User: The target is the ECF RNA polymerase sigma factor SigW, from a termite gut metagenome.

Target sequence: MNPQEETLYIQRILAGEIELFSLFLDRYSHPLYLFTLQIISSPLDAEELVQDVFMKAFRNLRGYRSECRFSTWLYRIAYHTAISAVRKKKQKFFYLEENLFTNVPDDNNDELFYPTDNEEKLEKLVRSVDLLEAEEKAVITLFYYEEKPIAEIAEILKLSPVNVKVKLHRIRKKLSILINSK

Starting minibinder: MAELKKEQFAVLYLDLITLYILQGGGMSPEEVYEYAEEFAEENFDEEDAEEVMRKYERALKKLKD

Modelled complex:
């Protein structure tokens, strides 16, 4: 479904053909589920959150002004909802605070060219991404997994494109240090 | 389970390796690209390896803008 077709369907829904909204559910439920799952890490919570996103989108459909693509607007709702959910969980874990530098086996081990070294670094990357802040996970997911243009990521996150690039650089530098640390 | 994680994170991993190596020197951009090809071929079947490399190239292009 192209953006022009989506606009026409939205107009018809607002005119009373509300059953057509299921087309957006069919198209966007799975991508939004995968996106939110990367942020909140619970499949059941992610499914519930996606339902909340579509309920909010439907209730606020008249407020969609077509200043961005409808998919961008949906992702914006999903992002906001997911960040709020993570923050509520952080309040429950009043004391979760533990440092990132846990128990490094050896901090001055020189790297050798072995295939197992790459596999070890990849596993370390997976763990390091899990430790990122929710906002950082969103940026990584949108850029690397969803392959969205920087401009669209900026619209979803309500940031400038320059700020998205700065965040990407900082996250990449942080992750590079973590996977190469001793 | 590890294979699913590898596919999901492969492009990010290759981009981090590219950033780290090019900042530190020691390998040319061509050598880094060859490393990425070998990584993809060793860890994925031919079709998935080609897709990983296309995604890696697209990510590099977007970051240069």
């Amino acid at each position: 479904m192209n953006p022009q077709e989506e606009t026409l369907y939205i107009q018809r829904i607002l005119a009373g053909e509300i059953e057509l909204f299921s087309l957006f559910l069919d198209r966007y439920s799975h991508p939004l589920y995968l996106f939110t799952l990367q942020i909140i890490s619970s499949p059941l919570d992610a499914e519930e959150l996606v339902q909340d996103v579509f309920m909010k989108a439907f209730r606020n459909l008249r407020g969609y002004r077509s200043e961005c693509r409808f998919s961008t607007w949906l992702y914006r709702i999903a992002y906001h909802t997911a960040i709020s959910a993570v923050r509520k969980k952080k309040q429950k874990f009043f004391y979760l605070e533990e440092n990132l530098f846990t128990n490094v086996p050896d901090d001055n081990n020189d790297e050798l060219f072995y295939p197992t070294d790459n596999e070890e670094k990849l596993e370390k990357l997976v763990r390091s991404v899990d430790l990122l802040e929710a906002e950082e996970k969103a940026v990584i997911t949108l850029f690397y997994y969803e392959e969205k243009p920087i401009a669209e990521i900026a619209e979803i996150l309500k940031l400038s494109p320059v700020n998205v690039k700065v965040k990407l650089h900082r996250i990449r530098k942080k992750l590079s240090i973590l996977i190469n640390s001793k | 389970m590890a294979e699913l994680k590898k596919e999901q994170f492969a492009v990010l991993y290759l981009d981090l390796i590219t950033l780290y190596i090019l900042q530190g020197g020691g390998m040319s951009p061509e050598e880094v690209y060859e490393y990425a090809e070998e990584f993809a071929e060793e860890n994925f079947d031919e079709e998935d390896a080609e897709e990983v490399m296309r995604k890696y190239e697209r990510a590099l292009k977007k970051l240069k803008d």

Expert: All structures and shifts in binding here are computed predictions, unconfirmed by measurement.

User: Does changing the binder's aspartate 65 to glutamine raise binding?

Expert: It doesn't; predicted binding is flat, so the starting design remains the incumbent. Either residue hydrogen-bonds to target Lys165 through its backbone, which may explain why the side chain matters little.

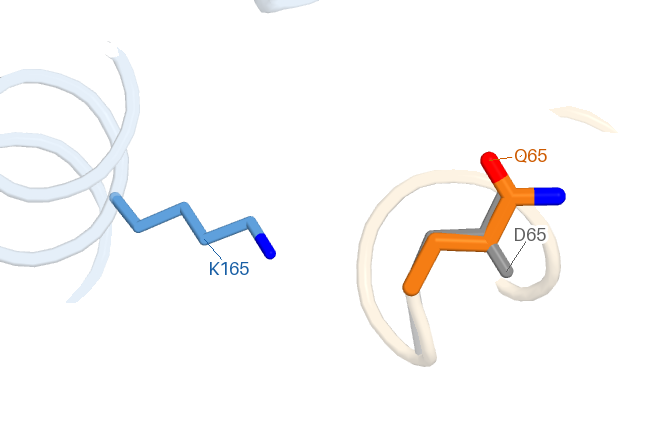
Aspartate 65 to glutamine beside target Lys165, with the old side chain gray, the new orange and target residues blue. Dashes in these pictures mark polar contacts in a single prediction; only those that persist from model to model count as bonds in the text.

User: Is combining phenylalanine 9 to tryptophan, valine 11 to isoleucine and leucine 63 to alanine neutral?

Expert: No, it's predicted to be very detrimental, and the incumbent stays. Binder Phe9 sat against target Leu125, Val126, Val129 and Tyr145, binder Val11 grazed Tyr144, and binder Leu63 met Phe143 and Arg172. The variant cannot be placed reliably, leaving the cause open.

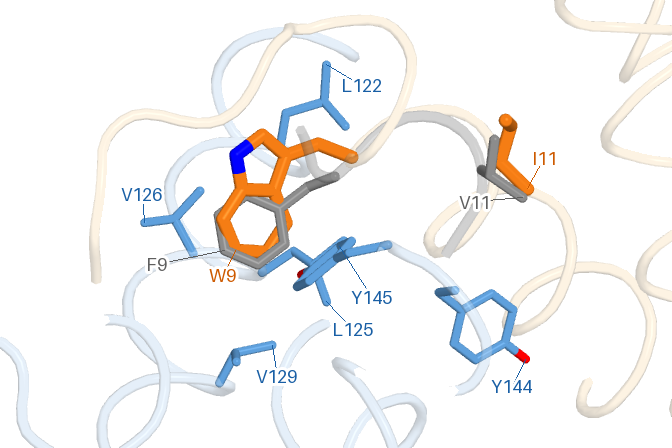
Phenylalanine 9 to tryptophan and valine 11 to isoleucine, near target Leu125 and Tyr144.

User: Do leucine 16 to glutamine and lysine 55 to histidine hurt binding?

Expert: Yes, predicted binding suffers badly, so both are dropped. Binder Leu16 touched target Arg172 and Leu175, and binder Lys55 formed a salt bridge with Glu147. No dependable complex emerges, but burying a polar amide or weakening that charge pair could be costly.

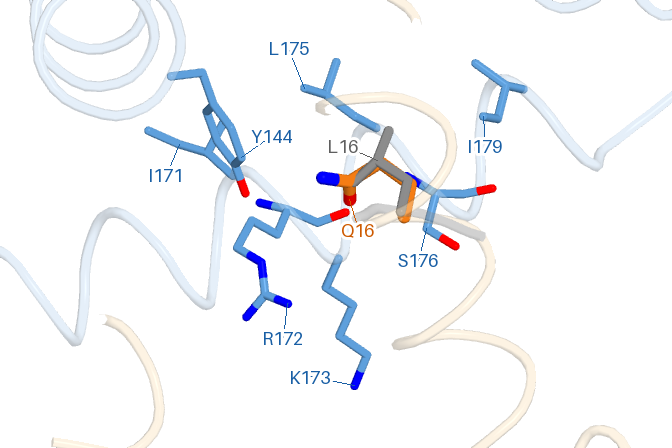
Leucine 16 to glutamine, near target Arg172 and Leu175.

User: After tyrosine 13 to leucine, does the binder bind more or less avidly?

Expert: Apparently neither; modelled binding looks unchanged, and the incumbent stays. Leucine keeps the packing against target Lys121, Leu122 and Leu125 but loses Ile179 and a hydrogen bond to Asn118, suggesting those are dispensable.

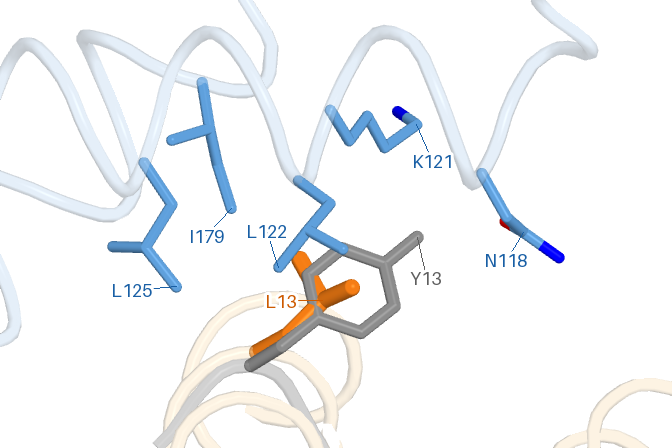
Tyrosine 13 to leucine, near target Asn118, Lys121 and Leu122.

User: Say whether lysine 6 to tryptophan, tyrosine 35 to lysine and leucine 63 to glutamine raise binding.

Expert: They don't; predicted binding falls sharply, and none is kept. The old residues supplied, respectively, a salt bridge to target Glu119, a hydrogen bond to Asn118, and packing against Phe143 and Arg172. The new arrangement is too uncertain to interpret.

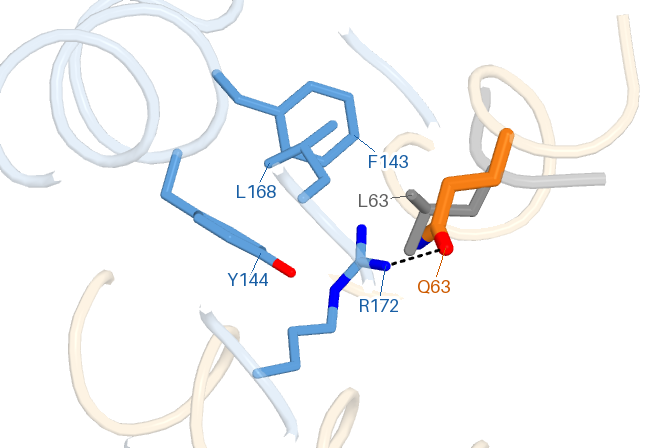
Leucine 63 to glutamine, near target Phe143 and Arg172.

User: Is leucine 16 to isoleucine with glutamine 23 to glutamate neutral?

Expert: No, it's predicted to be beneficial, and becomes the incumbent. Binder Ile16 keeps target Arg172 and Leu175 while adding Leu125 and Ser176. Binder Glu23 hydrogen-bonds to target His169, where glutamine had no lasting partner. Either change could be responsible.

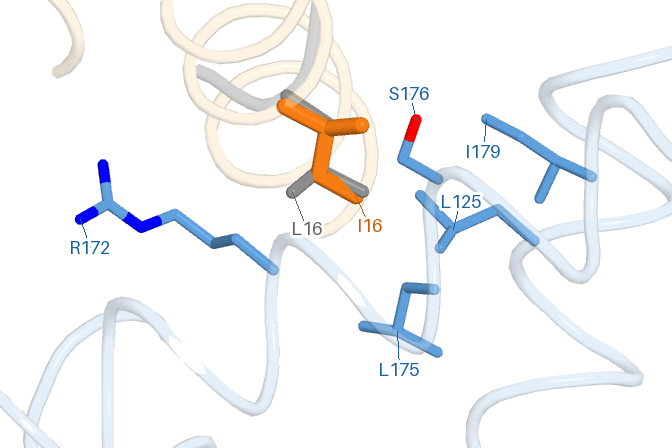
Leucine 16 to isoleucine, near target Leu125, Leu175 and Ser176.

User: Do aspartate 15 to tryptophan, tyrosine 35 to methionine and lysine 62 to isoleucine hurt binding?

Expert: Yes, severely in the prediction, so the incumbent holds. The old residues hydrogen-bonded to target Tyr144, Asn118 and the Glu147 backbone, respectively. Greasier replacements may forfeit those bonds, though there is no trustworthy pose to check.

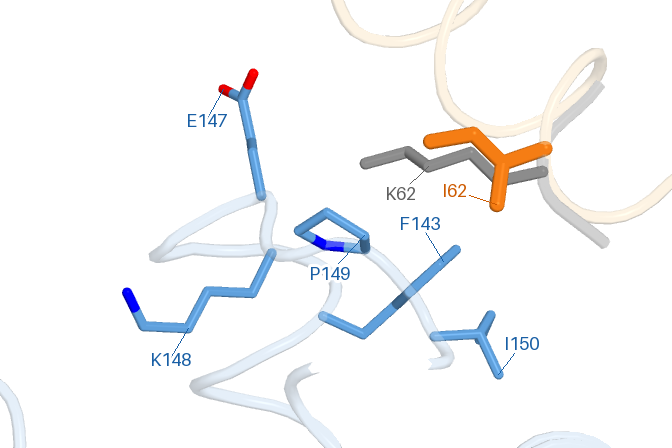
Lysine 62 to isoleucine, near target Phe143 and Glu147.

User: After phenylalanine 9 to valine, is binding more or less avid?

Expert: More avid, the prediction suggests, making this the incumbent. Valine keeps target Leu125 and Val126, gives up Val129 and Tyr145, and gains Leu122, which binder Tyr13 and Phe39 now also touch. A smaller side chain may let the helix settle against this hydrophobic patch.

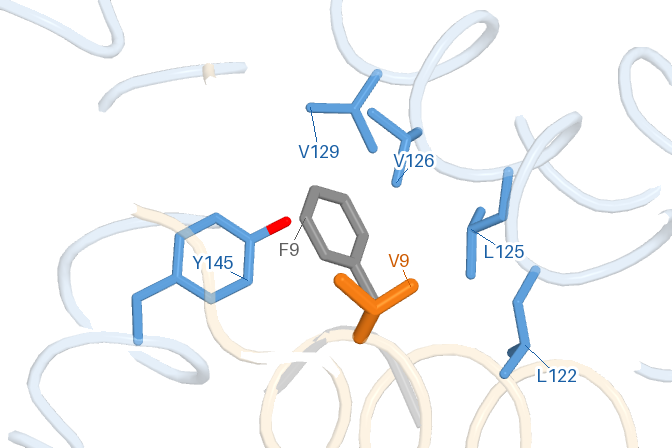
Phenylalanine 9 to valine, near target Leu122, Leu125 and Val126.

User: Do leucine 12 to phenylalanine, tyrosine 13 to glutamine and leucine 63 to valine raise binding?

Expert: They don't; they greatly lower predicted binding and are discarded. Binder Phe12 adds target Val129 and Tyr145. Binder Gln13 bonds to the target's Asn118 backbone but loses Lys121, Leu125 and Ile179, and binder Val63 trades Leu168 for Arg172. Lost hydrophobic packing may outweigh the additions.

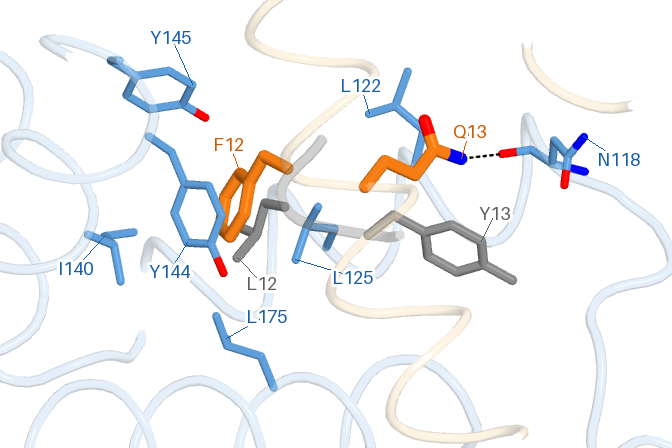
Leucine 12 to phenylalanine and tyrosine 13 to glutamine, near target Asn118, Leu125 and Tyr144.

User: Are lysine 6 to isoleucine, tyrosine 13 to tryptophan and leucine 63 to histidine neutral together?

Expert: No, they're predicted to be strongly detrimental, and the incumbent stands. Binder Ile6 loses the salt bridge to target Glu119. The other two keep their packing partners, and histidine adds a hydrogen bond to target Arg172, so the contacts hardly explain so large a drop.

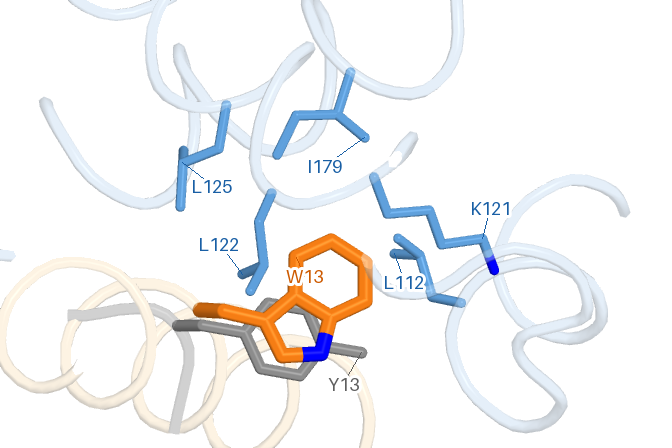
Tyrosine 13 to tryptophan, near target Lys121, Leu125 and Ile179.

User: Does glutamate 23 to asparagine hurt binding?

Expert: Yes, it hurts predicted binding, so glutamate stays. In the incumbent it hydrogen-bonds to target His169 and forms a salt bridge with Lys173. Asparagine holds neither, probably because it is shorter and uncharged.

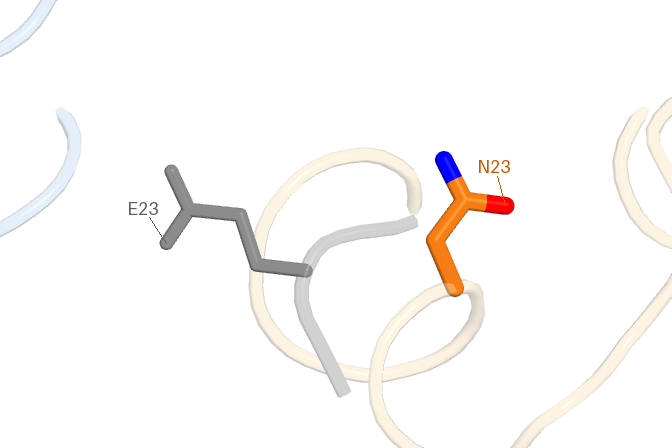
Glutamate 23 to asparagine, with the old binder laid onto the new pose.

User: After glutamate 3 to glutamine and isoleucine 16 to valine, is binding more or less avid?

Expert: Apparently neither; computed binding is level, and the incumbent remains. Binder Gln3 lets go of target Leu34. Binder Val16 loses target Leu125 but retains Arg172, Leu175 and Ser176, which may be enough.

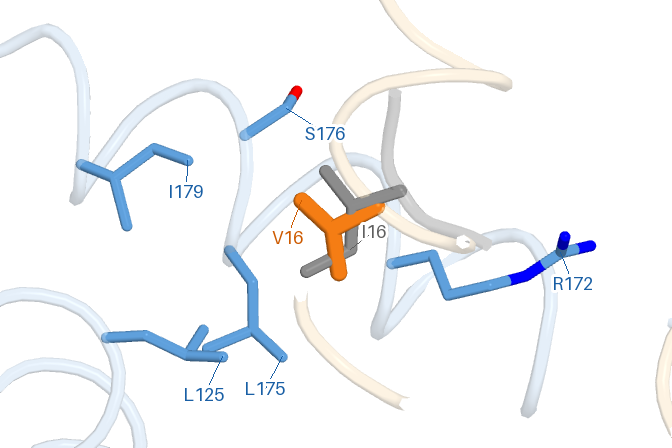
Isoleucine 16 to valine, near target Leu125, Arg172 and Leu175.

User: Say whether aspartate 15 to serine, phenylalanine 39 to tyrosine and lysine 62 to glutamine raise binding.

Expert: They do in the prediction, giving a new incumbent. Binder Ser15 preserves the hydrogen bond to target Tyr144, while binder Tyr39 gains one to Asn118 and leaves Leu122. Binder Gln62 stays against target Phe143 and shifts its hydrogen bond from the backbone of Glu147 to that of Ile150. Better polar pairing may help, but no change is isolated.

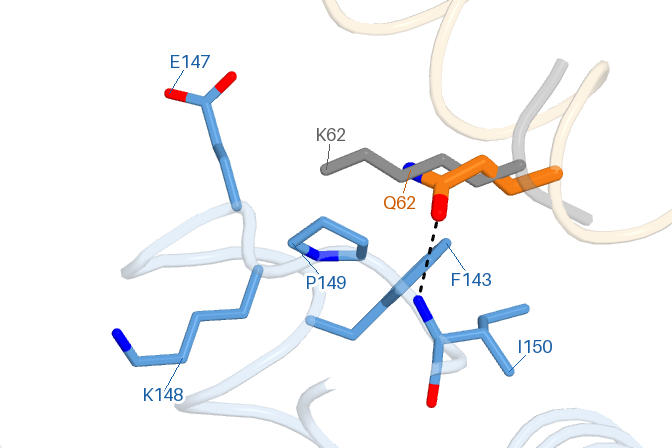
Lysine 62 to glutamine, near target Phe143, Glu147 and Ile150.

User: Is a variant with leucine 12 to isoleucine, tyrosine 20 to phenylalanine and asparagine 43 to tyrosine neutral?

Expert: No, it's predicted to be detrimental and is set aside. Binder Ile12 loses target Leu175, binder Phe20 leaves Leu112 and only brushes Ser176, and binder Tyr43 touches Asn118 as asparagine did. Looser packing is a plausible cause.

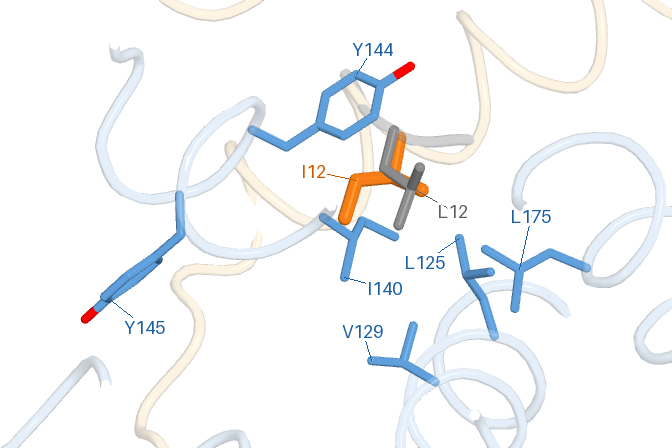
Leucine 12 to isoleucine, near target Ile140, Tyr144 and Leu175.

User: Does phenylalanine 44 to arginine hurt binding?

Expert: Yes, predicted binding drops steeply, so phenylalanine stays. Neither residue touches the target consistently, so the contacts don't explain it. Phenylalanine might support the binder's own fold from this loop.

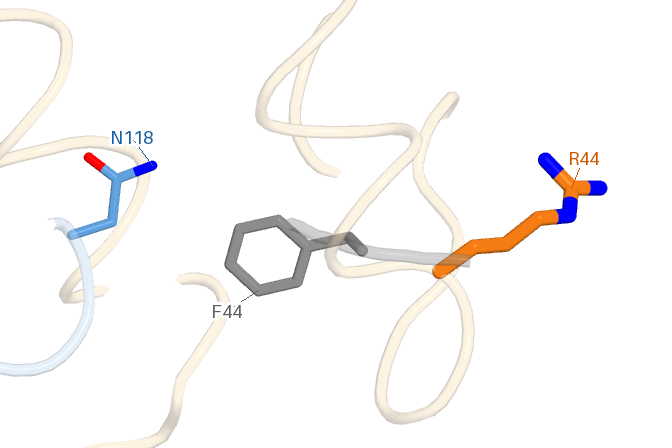
Phenylalanine 44 to arginine, shown with target Asn118.

User: After leucine 4 to isoleucine, isoleucine 17 to valine and leucine 19 to aspartate, is binding more or less avid?

Expert: More avid, it seems from the prediction, and this variant becomes the incumbent. Binder Ile4 keeps target Tyr145 but loses Gln38, and binder Val17 gives up a faint contact with Leu112. Binder Asp19 replaces packing against target His169 and Arg172 with a salt bridge to Arg172. An acid plausibly suits this basic patch, though the credit cannot be separated.

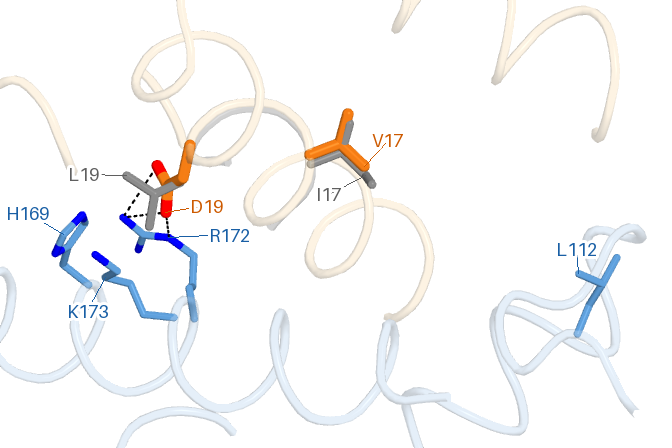
Leucine 19 to aspartate and isoleucine 17 to valine, with target Leu112, His169 and Arg172.

User: Do tyrosine 35 to glutamate, valine 52 to isoleucine and aspartate 65 to glutamine raise binding?

Expert: They don't; predicted binding is flat, and the incumbent stays. Binder Tyr35 has no stable partner in the incumbent, whereas glutamate touches target Phe113 and hydrogen-bonds to Tyr114, without evident benefit. Binder position 52 remains off the interface, and position 65 keeps its backbone bond to target Lys165.

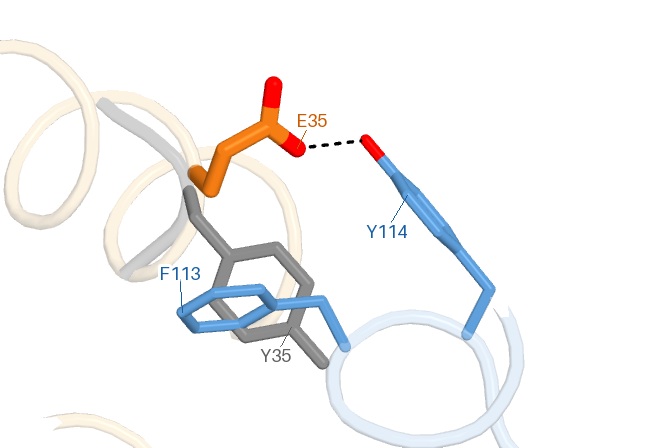
Tyrosine 35 to glutamate, near target Phe113 and Tyr114.

User: Which design is best overall?

Expert: The incumbent, carrying Ile4, Val9, Ser15, Ile16, Val17, Asp19, Glu23, Tyr39 and Gln62, is predicted to bind far better than the start, with a confidently modelled interface.

Its sequence: MAEIKKEQVAVLYLSIVTDYILEGGGMSPEEVYEYAEEYAEENFDEEDAEEVMRKYERALKQLKD

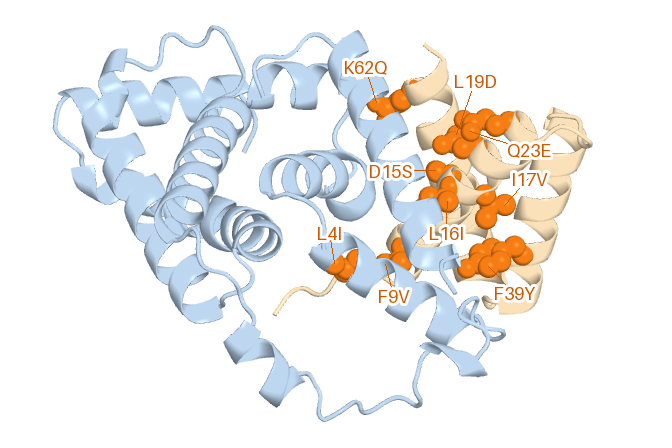
The final complex, with the target pale blue, the binder pale orange and side chains that differ from the start as orange spheres.

User: What does this target want from a binder?

Expert: The predictions favor compact aliphatic side chains along the binder's first helix: valine at 9, leucine at 12 and isoleucine or valine at 16, against target Leu122, Leu125, Ile140 and Leu175. Binder position 13 accepts tyrosine or leucine. Farther along, they favor acids facing target His169, Arg172 and Lys173, with firmer evidence for binder Glu23 than Asp19.

Around that core, the favored binder hydrogen-bonds through Ser15, Tyr39 and Gln62, pairs Lys6 and Lys55 with target Glu119 and Glu147, and rests Leu63 on target Phe143 and Leu168.

The predictions argue against asparagine at binder position 23 and arginine at 44. Less certainly, since these came with other changes, they disfavor tryptophan at 9 or 15, glutamine at 13 or 16, and replacing binder Lys6, Leu12 or Leu63.